Designing a nanobody against the heme-degrading monooxygenase HmoA

Target, HmoA from Pseudomonadota (possibly one domain of the protein): MIATIWRFRVRPEMATEFARAYGPRGDWVHLFERAPGYAGTELLKLHGEPATWLTIDRWQSEAHYAHAKASLADEYAALDRRCEAYTYDETWLGLHTVID

Starting nanobody: EVQLVESGGGLVQPGGSLRLSCAASGFNFSSRQMSWVRQAPGKGLEWVATISSEEGDTDYVDSVKGRFTISRDNAKKSLYLQMNSLRAEDTAVYYCARLLFGGIDFDYRGQGTLVTVSS

Here is the predicted structure of the unmutated complex.
Amino acid sequence: MIATIWRFRVRPEMATEFARAYGPRGDWVHLFERAPGYAGTELLKLHGEPATWLTIDRWQSEAHYAHAKASLADEYAALDRRCEAYTYDETWLGLHTVID
Amino acid sequence: EVQLVESGGGLVQPGGSLRLSCAASGFNFSSRQMSWVRQAPGKGLEWVATISSEEGDTDYVDSVKGRFTISRDNAKKSLYLQMNSLRAEDTAVYYCARLLFGGIDFDYRGQGTLVTVSS
Repeated sequence: MIATIWRFRVRPEMATEFARAYGPRGDWVHLFERAPGYAGTELLKLHGEPATWLTIDRWQSEAHYAHAKASLADEYAALDRRCEAYTYDETWLGLHTVID
Repeated sequence: EVQLVESGGGLVQPGGSLRLSCAASGFNFSSRQMSWVRQAPGKGLEWVATISSEEGDTDYVDSVKGRFTISRDNAKKSLYLQMNSLRAEDTAVYYCARLLFGGIDFDYRGQGTLVTVSS
């Protein structure tokens, strides 16, 4: 099991739209669940910093994640363009091994 | 439309320096993590360096640490790579890229800029 983590700074006026798109029933989950090995997304909001949010996306393996990138690339880019207005910072925090 | 235009490449002797520039347009540059990637003759793309949109966090491939410095100017929508102590193995076409899918699937839409390190 691997996880990829993103940190966002969300525009206050767009927080509802951001949470809808990035949440567990949102547009990103709808896209990722079409790929084999997708294992879910958590959307987290940082206490004390209302603009700061994290997503944790889980994949069964690095190979599944690599395949998803190849197969979803165009749709990912299109959704990313539509979501640009919600945030003023998007930072990838890396690929992680889930320890159980 | 997204445009990335690289410049500043050239022929340089080993130990020399170059400064690369990238002009960005068509997206919110100031909110995006940005990277330099390179392609040596007959090789695949190699990640070189990354800079965050805020906090100034940088990361480098081990082979360039201490020699290369990535920087940005959000007001000018520009990305830079200062390359010092150049080596023959740094010979490549250099592209500026916006990260998609976390670091491997780069959007490199310019022609790139050629750096040749040769005596």

The site on the target has two parts. A helical region offers the hydrophobic side chains of Phe32, Tyr65, Ala68, Leu72 and Tyr76, along with Lys69 and the acidic Asp80 and Glu84. A strand region supplies Trp6, Arg7, Arg9 and the stretch from Tyr88 to Trp92. In the starting nanobody, CDR3 lies against the helices, CDR2 meets the strands, and CDR1 reaches both. Residues are numbered sequentially along each chain, without an antibody numbering scheme.

All structures here, and all verdicts on whether binding rises, falls or holds, are computed rather than measured. Each variant is made from the best design so far, called the template, and substitutions always refer to the binder.

1. Leu99→Ile with Leu100→Phe, in CDR3, is expected to enhance affinity. Leu100 rests against target Tyr76, and the phenylalanine keeps that contact while extending to Ala77. Position 99, which only grazed target Trp92, now grazes Trp6 as well. A broad aromatic ring plausibly covers the helix better than leucine does, although either substitution could be responsible. Both enter the template.

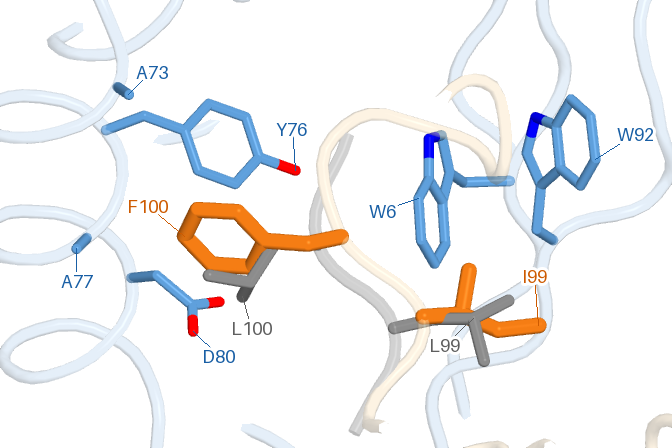
Leu99→Ile and Leu100→Phe, with old side chains in gray, new ones in orange, and target residues including Trp6, Tyr76, Ala77 and Trp92 in blue. Throughout, dashed lines are the polar contacts of just the one model drawn; the text follows the consensus of the predictions, so the two can differ.

2. Ser30→Gly in CDR1 with Ser53→Ala in CDR2 is favored by the calculation. Position 30 stays in marginal contact with target Tyr88. Ala53 gives up the serine's hydrogen bond to target Asp89, but neighboring binder Glu54 now settles against Asp89 and makes a backbone hydrogen bond with it. Farther away, binder Gly102 loses a backbone bond to target Trp92. Smaller residues may let the loops sit closer to the strand, and both are carried forward.

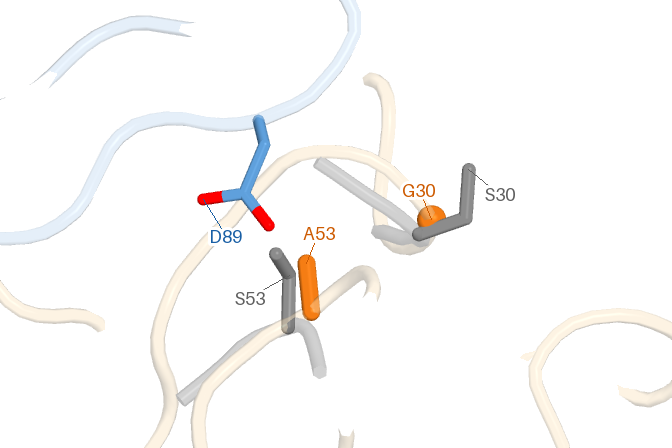
Ser30→Gly and Ser53→Ala, shown with target Asp89.

3. Glu55→Asp, in CDR2, leaves predicted affinity about the same. The glutamate forms salt bridges with target Arg7 and Arg9. The shorter aspartate keeps only the Arg9 bridge and comes near the like charge of target Asp89, while binder Glu54 is relieved of the same repulsion. These effects may roughly cancel, and the template keeps Glu55.

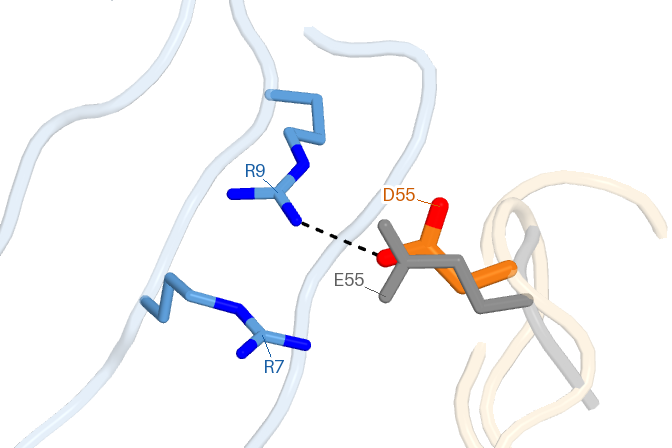
Glu55→Asp beside target Arg7 and Arg9.

4. Ser31→His in CDR1 with Phe101→Ile in CDR3 is expected to give a much weaker binder. In the template, Ser31 lies against target Tyr88 and bonds backbone to backbone with Glu90. Binder Phe101 nestles among target Phe32, Tyr65, Ala68, Lys69, Leu72 and Tyr76. The variant cannot be placed reliably on the target, so its contacts are unknown. Isoleucine probably fills this largely hydrophobic pocket poorly, but the histidine may also contribute. Neither is kept.

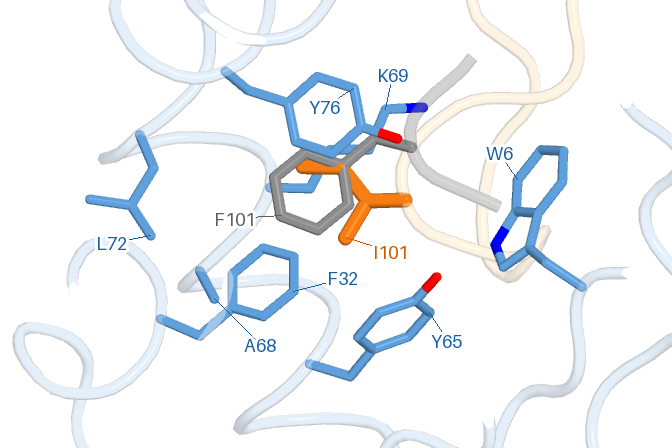
Phe101→Ile, with target residues including Phe32, Tyr65, Leu72 and Tyr76.

5. Asn28→Phe in CDR1 with Phe101→Val is strongly disfavored by the calculation. Asn28 ordinarily touches target Glu84 and shares a backbone hydrogen bond with it. Again no trustworthy binding arrangement emerges. This variant and the previous one both exchange the ring at 101 for a smaller, β-branched side chain, which suggests a common cause without isolating it. The template stands.

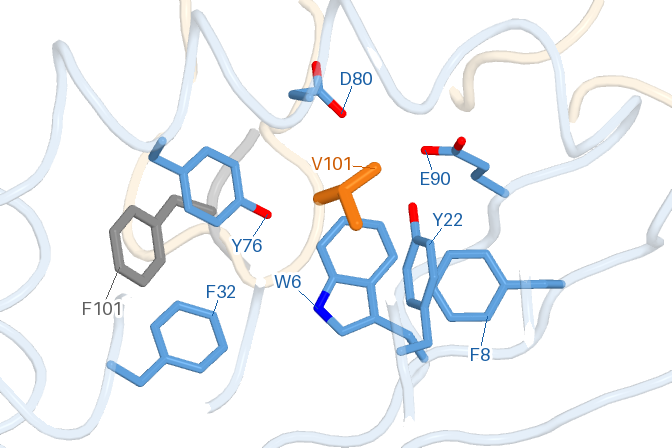
Phe101→Val, with the variant laid onto the earlier design's pose and target residues including Trp6, Phe32 and Tyr76.

6. Gly102→Phe with Gly103→Ser, in CDR3, is expected to reduce affinity. Gly102 makes a backbone hydrogen bond to target Tyr65, and Gly103 brushes target Lys69 and Trp92. Neither replacement holds a consistent contact with the target. Glycine permits tight turns and close approaches that other residues resist, so adding side chains may reshape the loop. Both glycines stay.

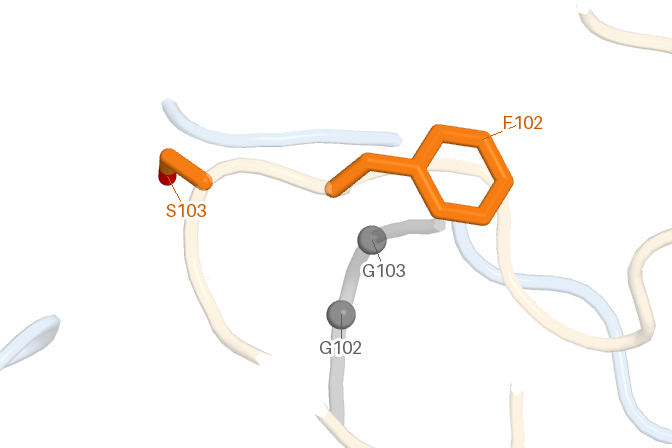
Gly102→Phe and Gly103→Ser, with the old binder laid onto the new pose and no target residue near enough to draw.

7. Phe101→Trp with Gly102→Glu yields a weaker predicted binder. Tryptophan contacts the same pocket residues as phenylalanine and hydrogen-bonds to target Tyr65. Glu102 gains a salt bridge with target Lys69 but loses the glycine's backbone bond to Tyr65, and binder Arg98 loses its salt bridge with target Asp80. The new ion pair apparently does not repay the disturbance to the loop, and the template is unchanged.

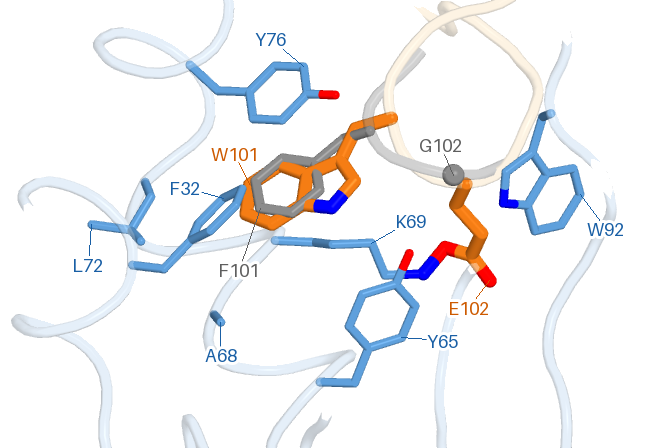
Phe101→Trp and Gly102→Glu among target residues including Phe32, Tyr65, Lys69 and Tyr76.

8. Ile99→Met with Gly102→Trp is expected to reduce affinity sharply. Methionine lies against target Trp6 and Trp92, as isoleucine does in the current template. Trp102 trades the backbone bond to target Tyr65 for packing against Tyr65, Ala68 and Lys69, while binder Phe101 loses touch with Ala68. The bulky indole may compete with its neighbor for space at the pocket. Both substitutions are dropped.

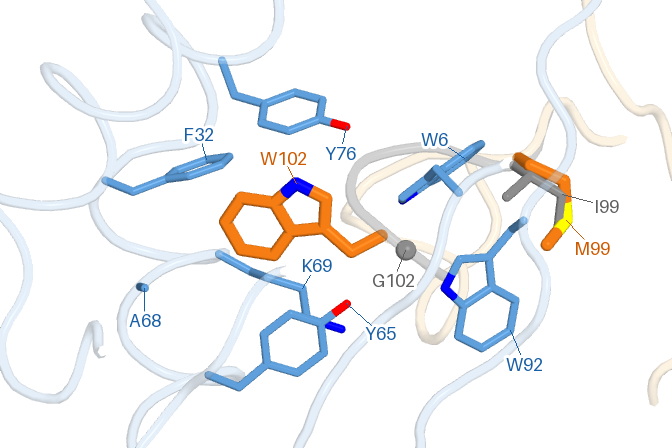
Ile99→Met and Gly102→Trp, with target residues including Trp6, Tyr65, Ala68, Lys69 and Trp92.

9. Ser31→Tyr with Glu55→Gln is disfavored by the calculation. Tyrosine preserves the serine's contacts with target Tyr88 and Glu90 and adds packing and a hydrogen bond to Arg11. Neutral Gln55, however, forfeits the salt bridges to target Arg7 and Arg9 and hardly reaches the latter. Since aspartate is tolerated at 55, the missing charge is a reasonable suspect, though a cost from tyrosine cannot be excluded. Neither is adopted.

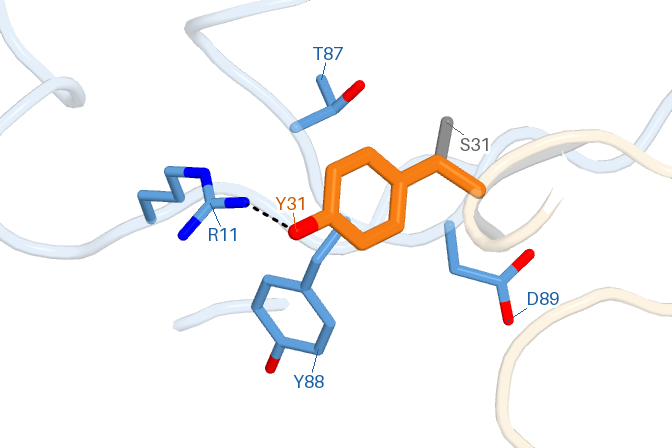
Ser31→Tyr near target Arg11, Thr87, Tyr88 and Asp89.

10. Gly102→Ile with Gly103→Phe is expected to make a far weaker binder. The new side chains find target Glu62 and Ala66, respectively. Meanwhile, positions 101 and 102 both lose their backbone bonds to target Tyr65, and Phe101 parts from target Phe32 and Ala68. The loop seems to acquire peripheral contacts at the price of partly unseating its central ring. The template remains as it is.

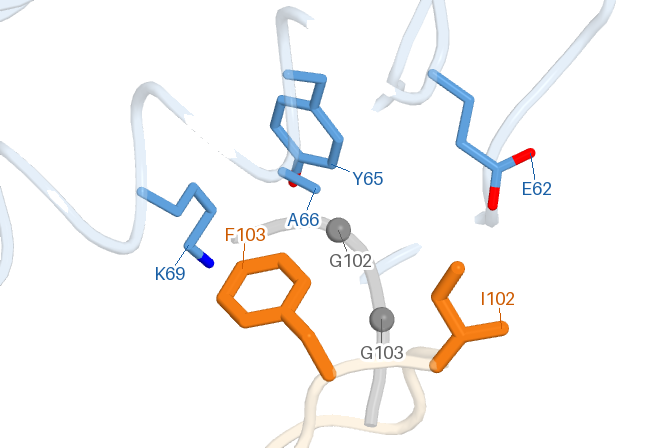
Gly102→Ile and Gly103→Phe, with the old binder laid onto the new pose, near target Glu62, Tyr65, Ala66 and Lys69.

11. Ser52→Thr in CDR2 with Ile104→Tyr in CDR3 is expected to give a stronger binder. Threonine retains a faint contact with target Thr91 and adds another with Arg7. Neither residue at 104 engages the target consistently here, but binder Phe100 now also reaches target Ala73. The direct contacts explain little, and an indirect adjustment of CDR3 is possible. This variant becomes the template.

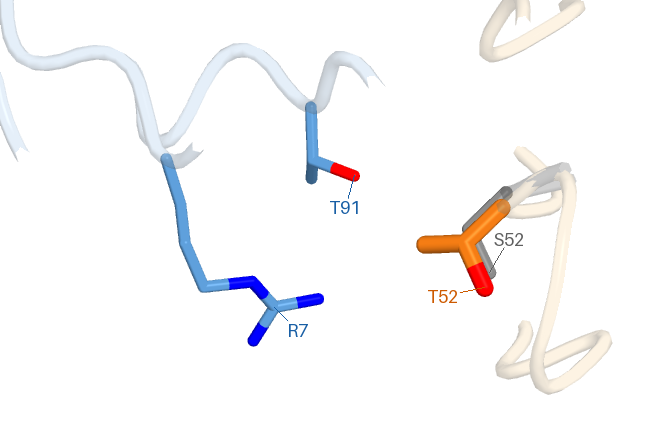
Ser52→Thr beside target Arg7 and Thr91.

12. Arg32→Tyr, in CDR1, lowers predicted affinity. The binder's arginine forms salt bridges with target Asp80, Glu84 and Glu90, an acidic cluster spanning helix and strand. Tyrosine still lies against Glu84 and Glu90 but cannot offset their charge. Because the substitution is made alone, it is good evidence that this patch prefers a cation to a neutral aromatic ring. Arg32 is retained.

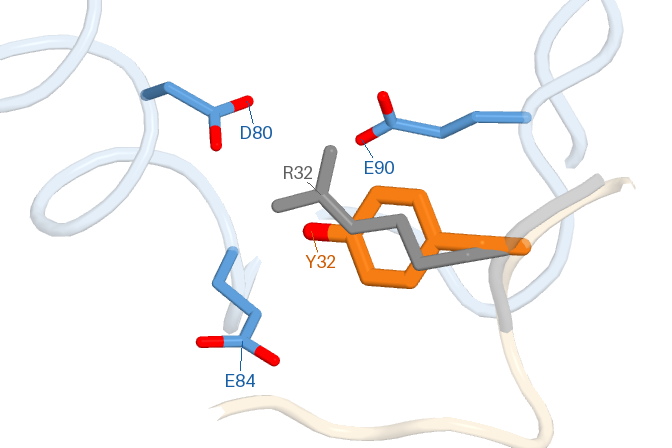
Arg32→Tyr, with target Asp80, Glu84 and Glu90.

13. Gly102→Tyr with Tyr108→Arg, both in CDR3, is heavily disfavored by the calculation. Tyr102 loses the backbone bond to target Tyr65 and only skims Tyr65, Lys69 and Trp92. Position 108 remains at the fringe of target Ala77. Binder Arg32 gains packing against target Glu90, but binder Phe100 loses its contact with target Ala73. Disruption around 102 would fit the earlier results, although Arg108 may share the blame. Neither goes forward.

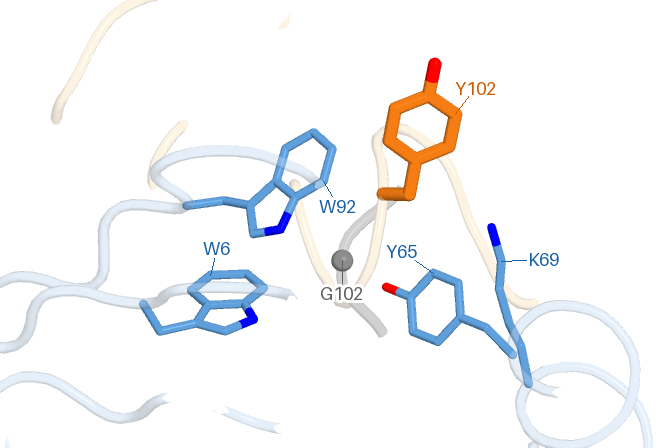
Gly102→Tyr near target Trp6, Tyr65, Lys69 and Trp92.

14. Gly102→Asp with Gly103→Phe is expected to reduce affinity. Aspartate hydrogen-bonds to target Thr4 and Trp6 and lies against Trp6 and Trp92, while Phe103 meets target Tyr65. The backbone bond from 102 to Tyr65 disappears. New contacts need not add up to a gain, perhaps because shielding a carboxylate from water and rearranging a glycine turn both carry costs. The template keeps its glycines.

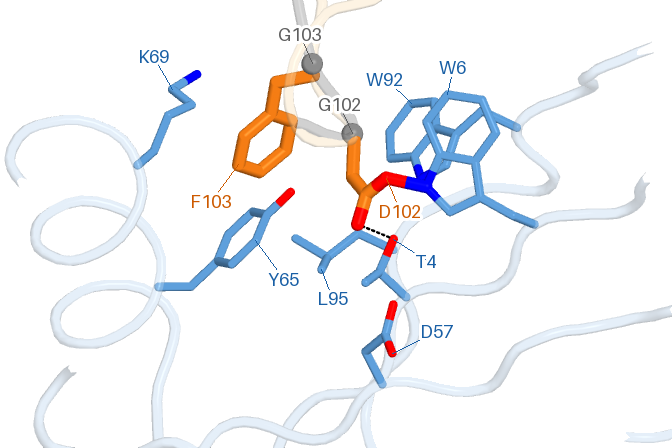
Gly102→Asp and Gly103→Phe, with target residues including Thr4, Trp6, Tyr65 and Trp92.

15. Arg32→Tyr with Ala53→Gly brings a large fall in predicted affinity. Tyr32 hydrogen-bonds to target Asp80 and touches Glu84 and Glu90, but the salt bridges are again gone. Gly53, like alanine, makes only glancing contact with target Asp89. The fall exceeds that for Arg32→Tyr alone, which points to an added cost from glycine. The contacts do not explain it, though a looser CDR2 might. Both are discarded.

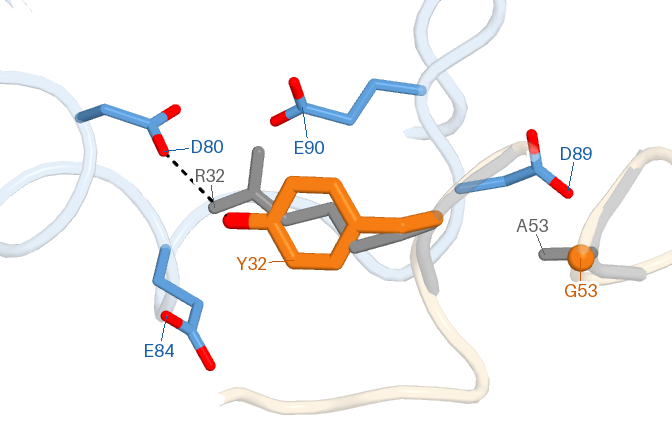
Arg32→Tyr and Ala53→Gly, with target Asp80, Glu84, Asp89 and Glu90.

16. Ser31→Ala is expected to leave affinity essentially unchanged. Alanine preserves both the packing against target Tyr88 and the hydrogen bond to Glu90. That bond joins main-chain atoms, so the serine hydroxyl appears dispensable. With no clear gain, Ser31 stays in the template.

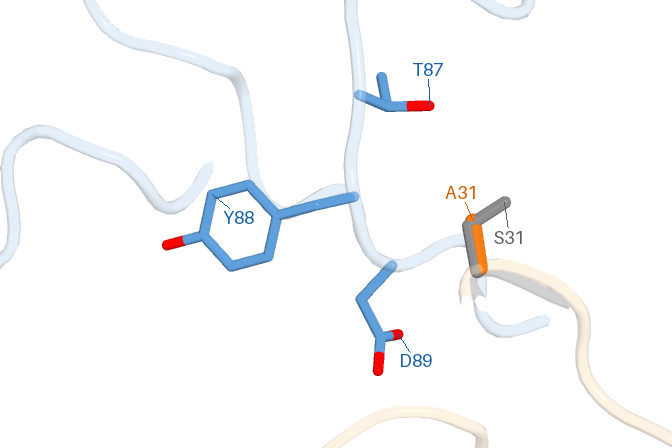
Ser31→Ala beside target Thr87, Tyr88 and Asp89.

17. Asp107→Pro, in CDR3, is favored by the calculation. Neither residue has a lasting contact with the target, yet binder Gly102 gains a backbone hydrogen bond to target Lys69. Proline restricts the backbone and may steady the loop in a shape suited to the site; removing the negative charge could also matter. Pro107 joins the template.

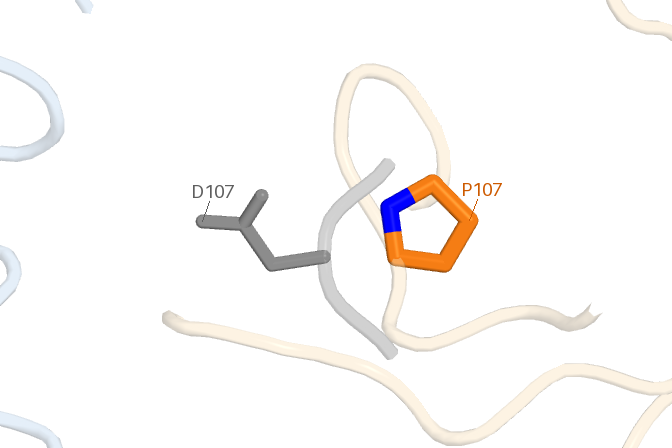
Asp107→Pro, with the old binder laid onto the new pose and no target residue close enough to show.

18. Arg98→Thr with Gly102→Glu, both in CDR3, is expected to weaken binding greatly. In the template, Arg98 pairs with target Asp80, and the Gly102 backbone bonds to target Tyr65 and Lys69. The variant's placement is too uncertain for contacts to be assigned. It removes a cation beside the acidic cluster and a glycine from the loop, and either loss could be damaging. The template is retained.

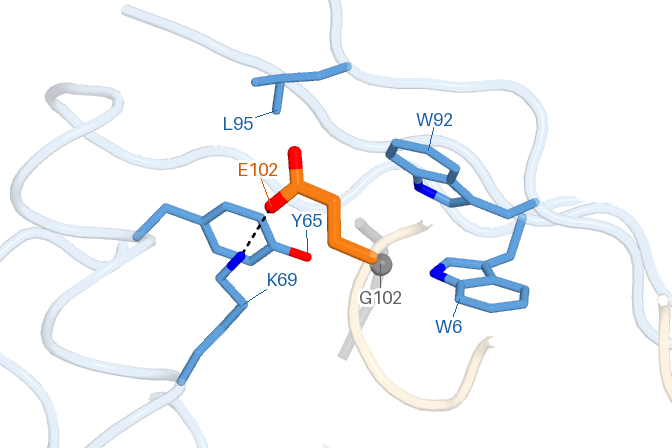
Gly102→Glu, with target residues including Trp6, Tyr65, Lys69 and Trp92.

19. Phe101→Leu with Gly102→Asp is expected to be a much weaker binder. Leucine keeps the backbone bond to target Tyr65 and lies against Lys69, Ala73 and Tyr76, but no longer packs with Phe32, Tyr65, Ala68 or Leu72. Asp102 hydrogen-bonds to target Thr4, Trp6, Tyr65 and Tyr76, yet sits near the target's similarly charged Asp57. An underfilled pocket and charge repulsion plausibly outweigh the new bonds. Neither substitution is kept.

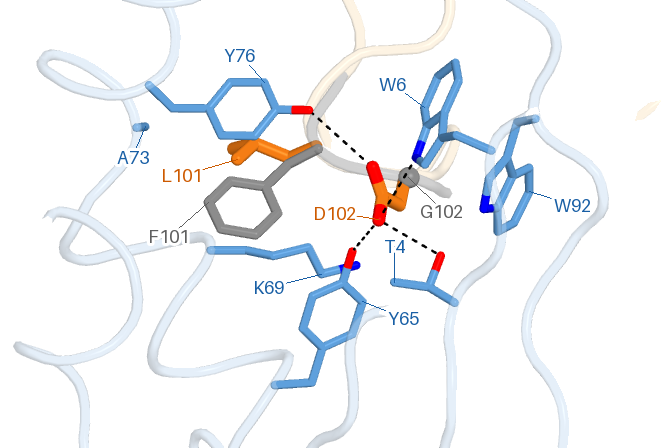
Phe101→Leu and Gly102→Asp among target residues including Thr4, Trp6, Tyr65, Lys69 and Tyr76.

The best design overall is variant 17, which carries Ser30→Gly, Ser52→Thr, Ser53→Ala, Leu99→Ile, Leu100→Phe, Ile104→Tyr and Asp107→Pro. Its interface is modelled with confidence, and it is expected to be a much stronger binder than the starting nanobody.

Final sequence: EVQLVESGGGLVQPGGSLRLSCAASGFNFGSRQMSWVRQAPGKGLEWVATITAEEGDTDYVDSVKGRFTISRDNAKKSLYLQMNSLRAEDTAVYYCARIFFGGYDFPYRGQGTLVTVSS

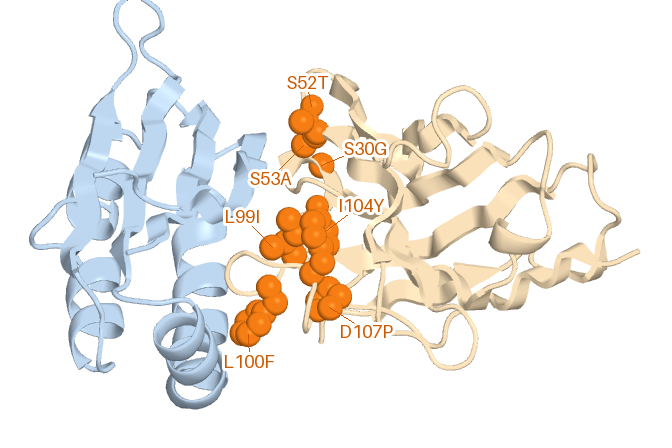
The whole final complex, with the target in pale blue, the binder in pale orange, and side chains that differ from the start as orange spheres.

Against this target, the predictions favor a hydrophobic CDR3 segment followed by glycines. Binder Phe101 fills the helical pocket, Phe100 covers target Ala73, Tyr76 and Ala77, and Ile99 meets target Trp6 and Trp92. Binder Gly102 offers its backbone to target Tyr65 and Lys69. In the final model, binder Tyr104 also rests on target Trp92 and binder Asp105 pairs with target Lys69, while proline at 107 seems to help from outside the interface.

Around this core, the calculations favor complementary charge: arginines at binder positions 32 and 98 facing the acidic cluster, and acidic residues at 54 and 55 facing target Arg9. Binder positions 31 and 33 hydrogen-bond to the target's strand backbone, with serine or alanine sufficient at 31, and alanine suits position 53.

The predictions argue against removing the charge at 32, and less directly at 55 and 98. They also disfavor every variant that replaces Phe101, Gly102 or Gly103, although each of those substitutions is tested with a partner. Above all, they caution against adding side-chain contacts at the expense of the seated phenylalanine and the backbone hydrogen bonds beside it.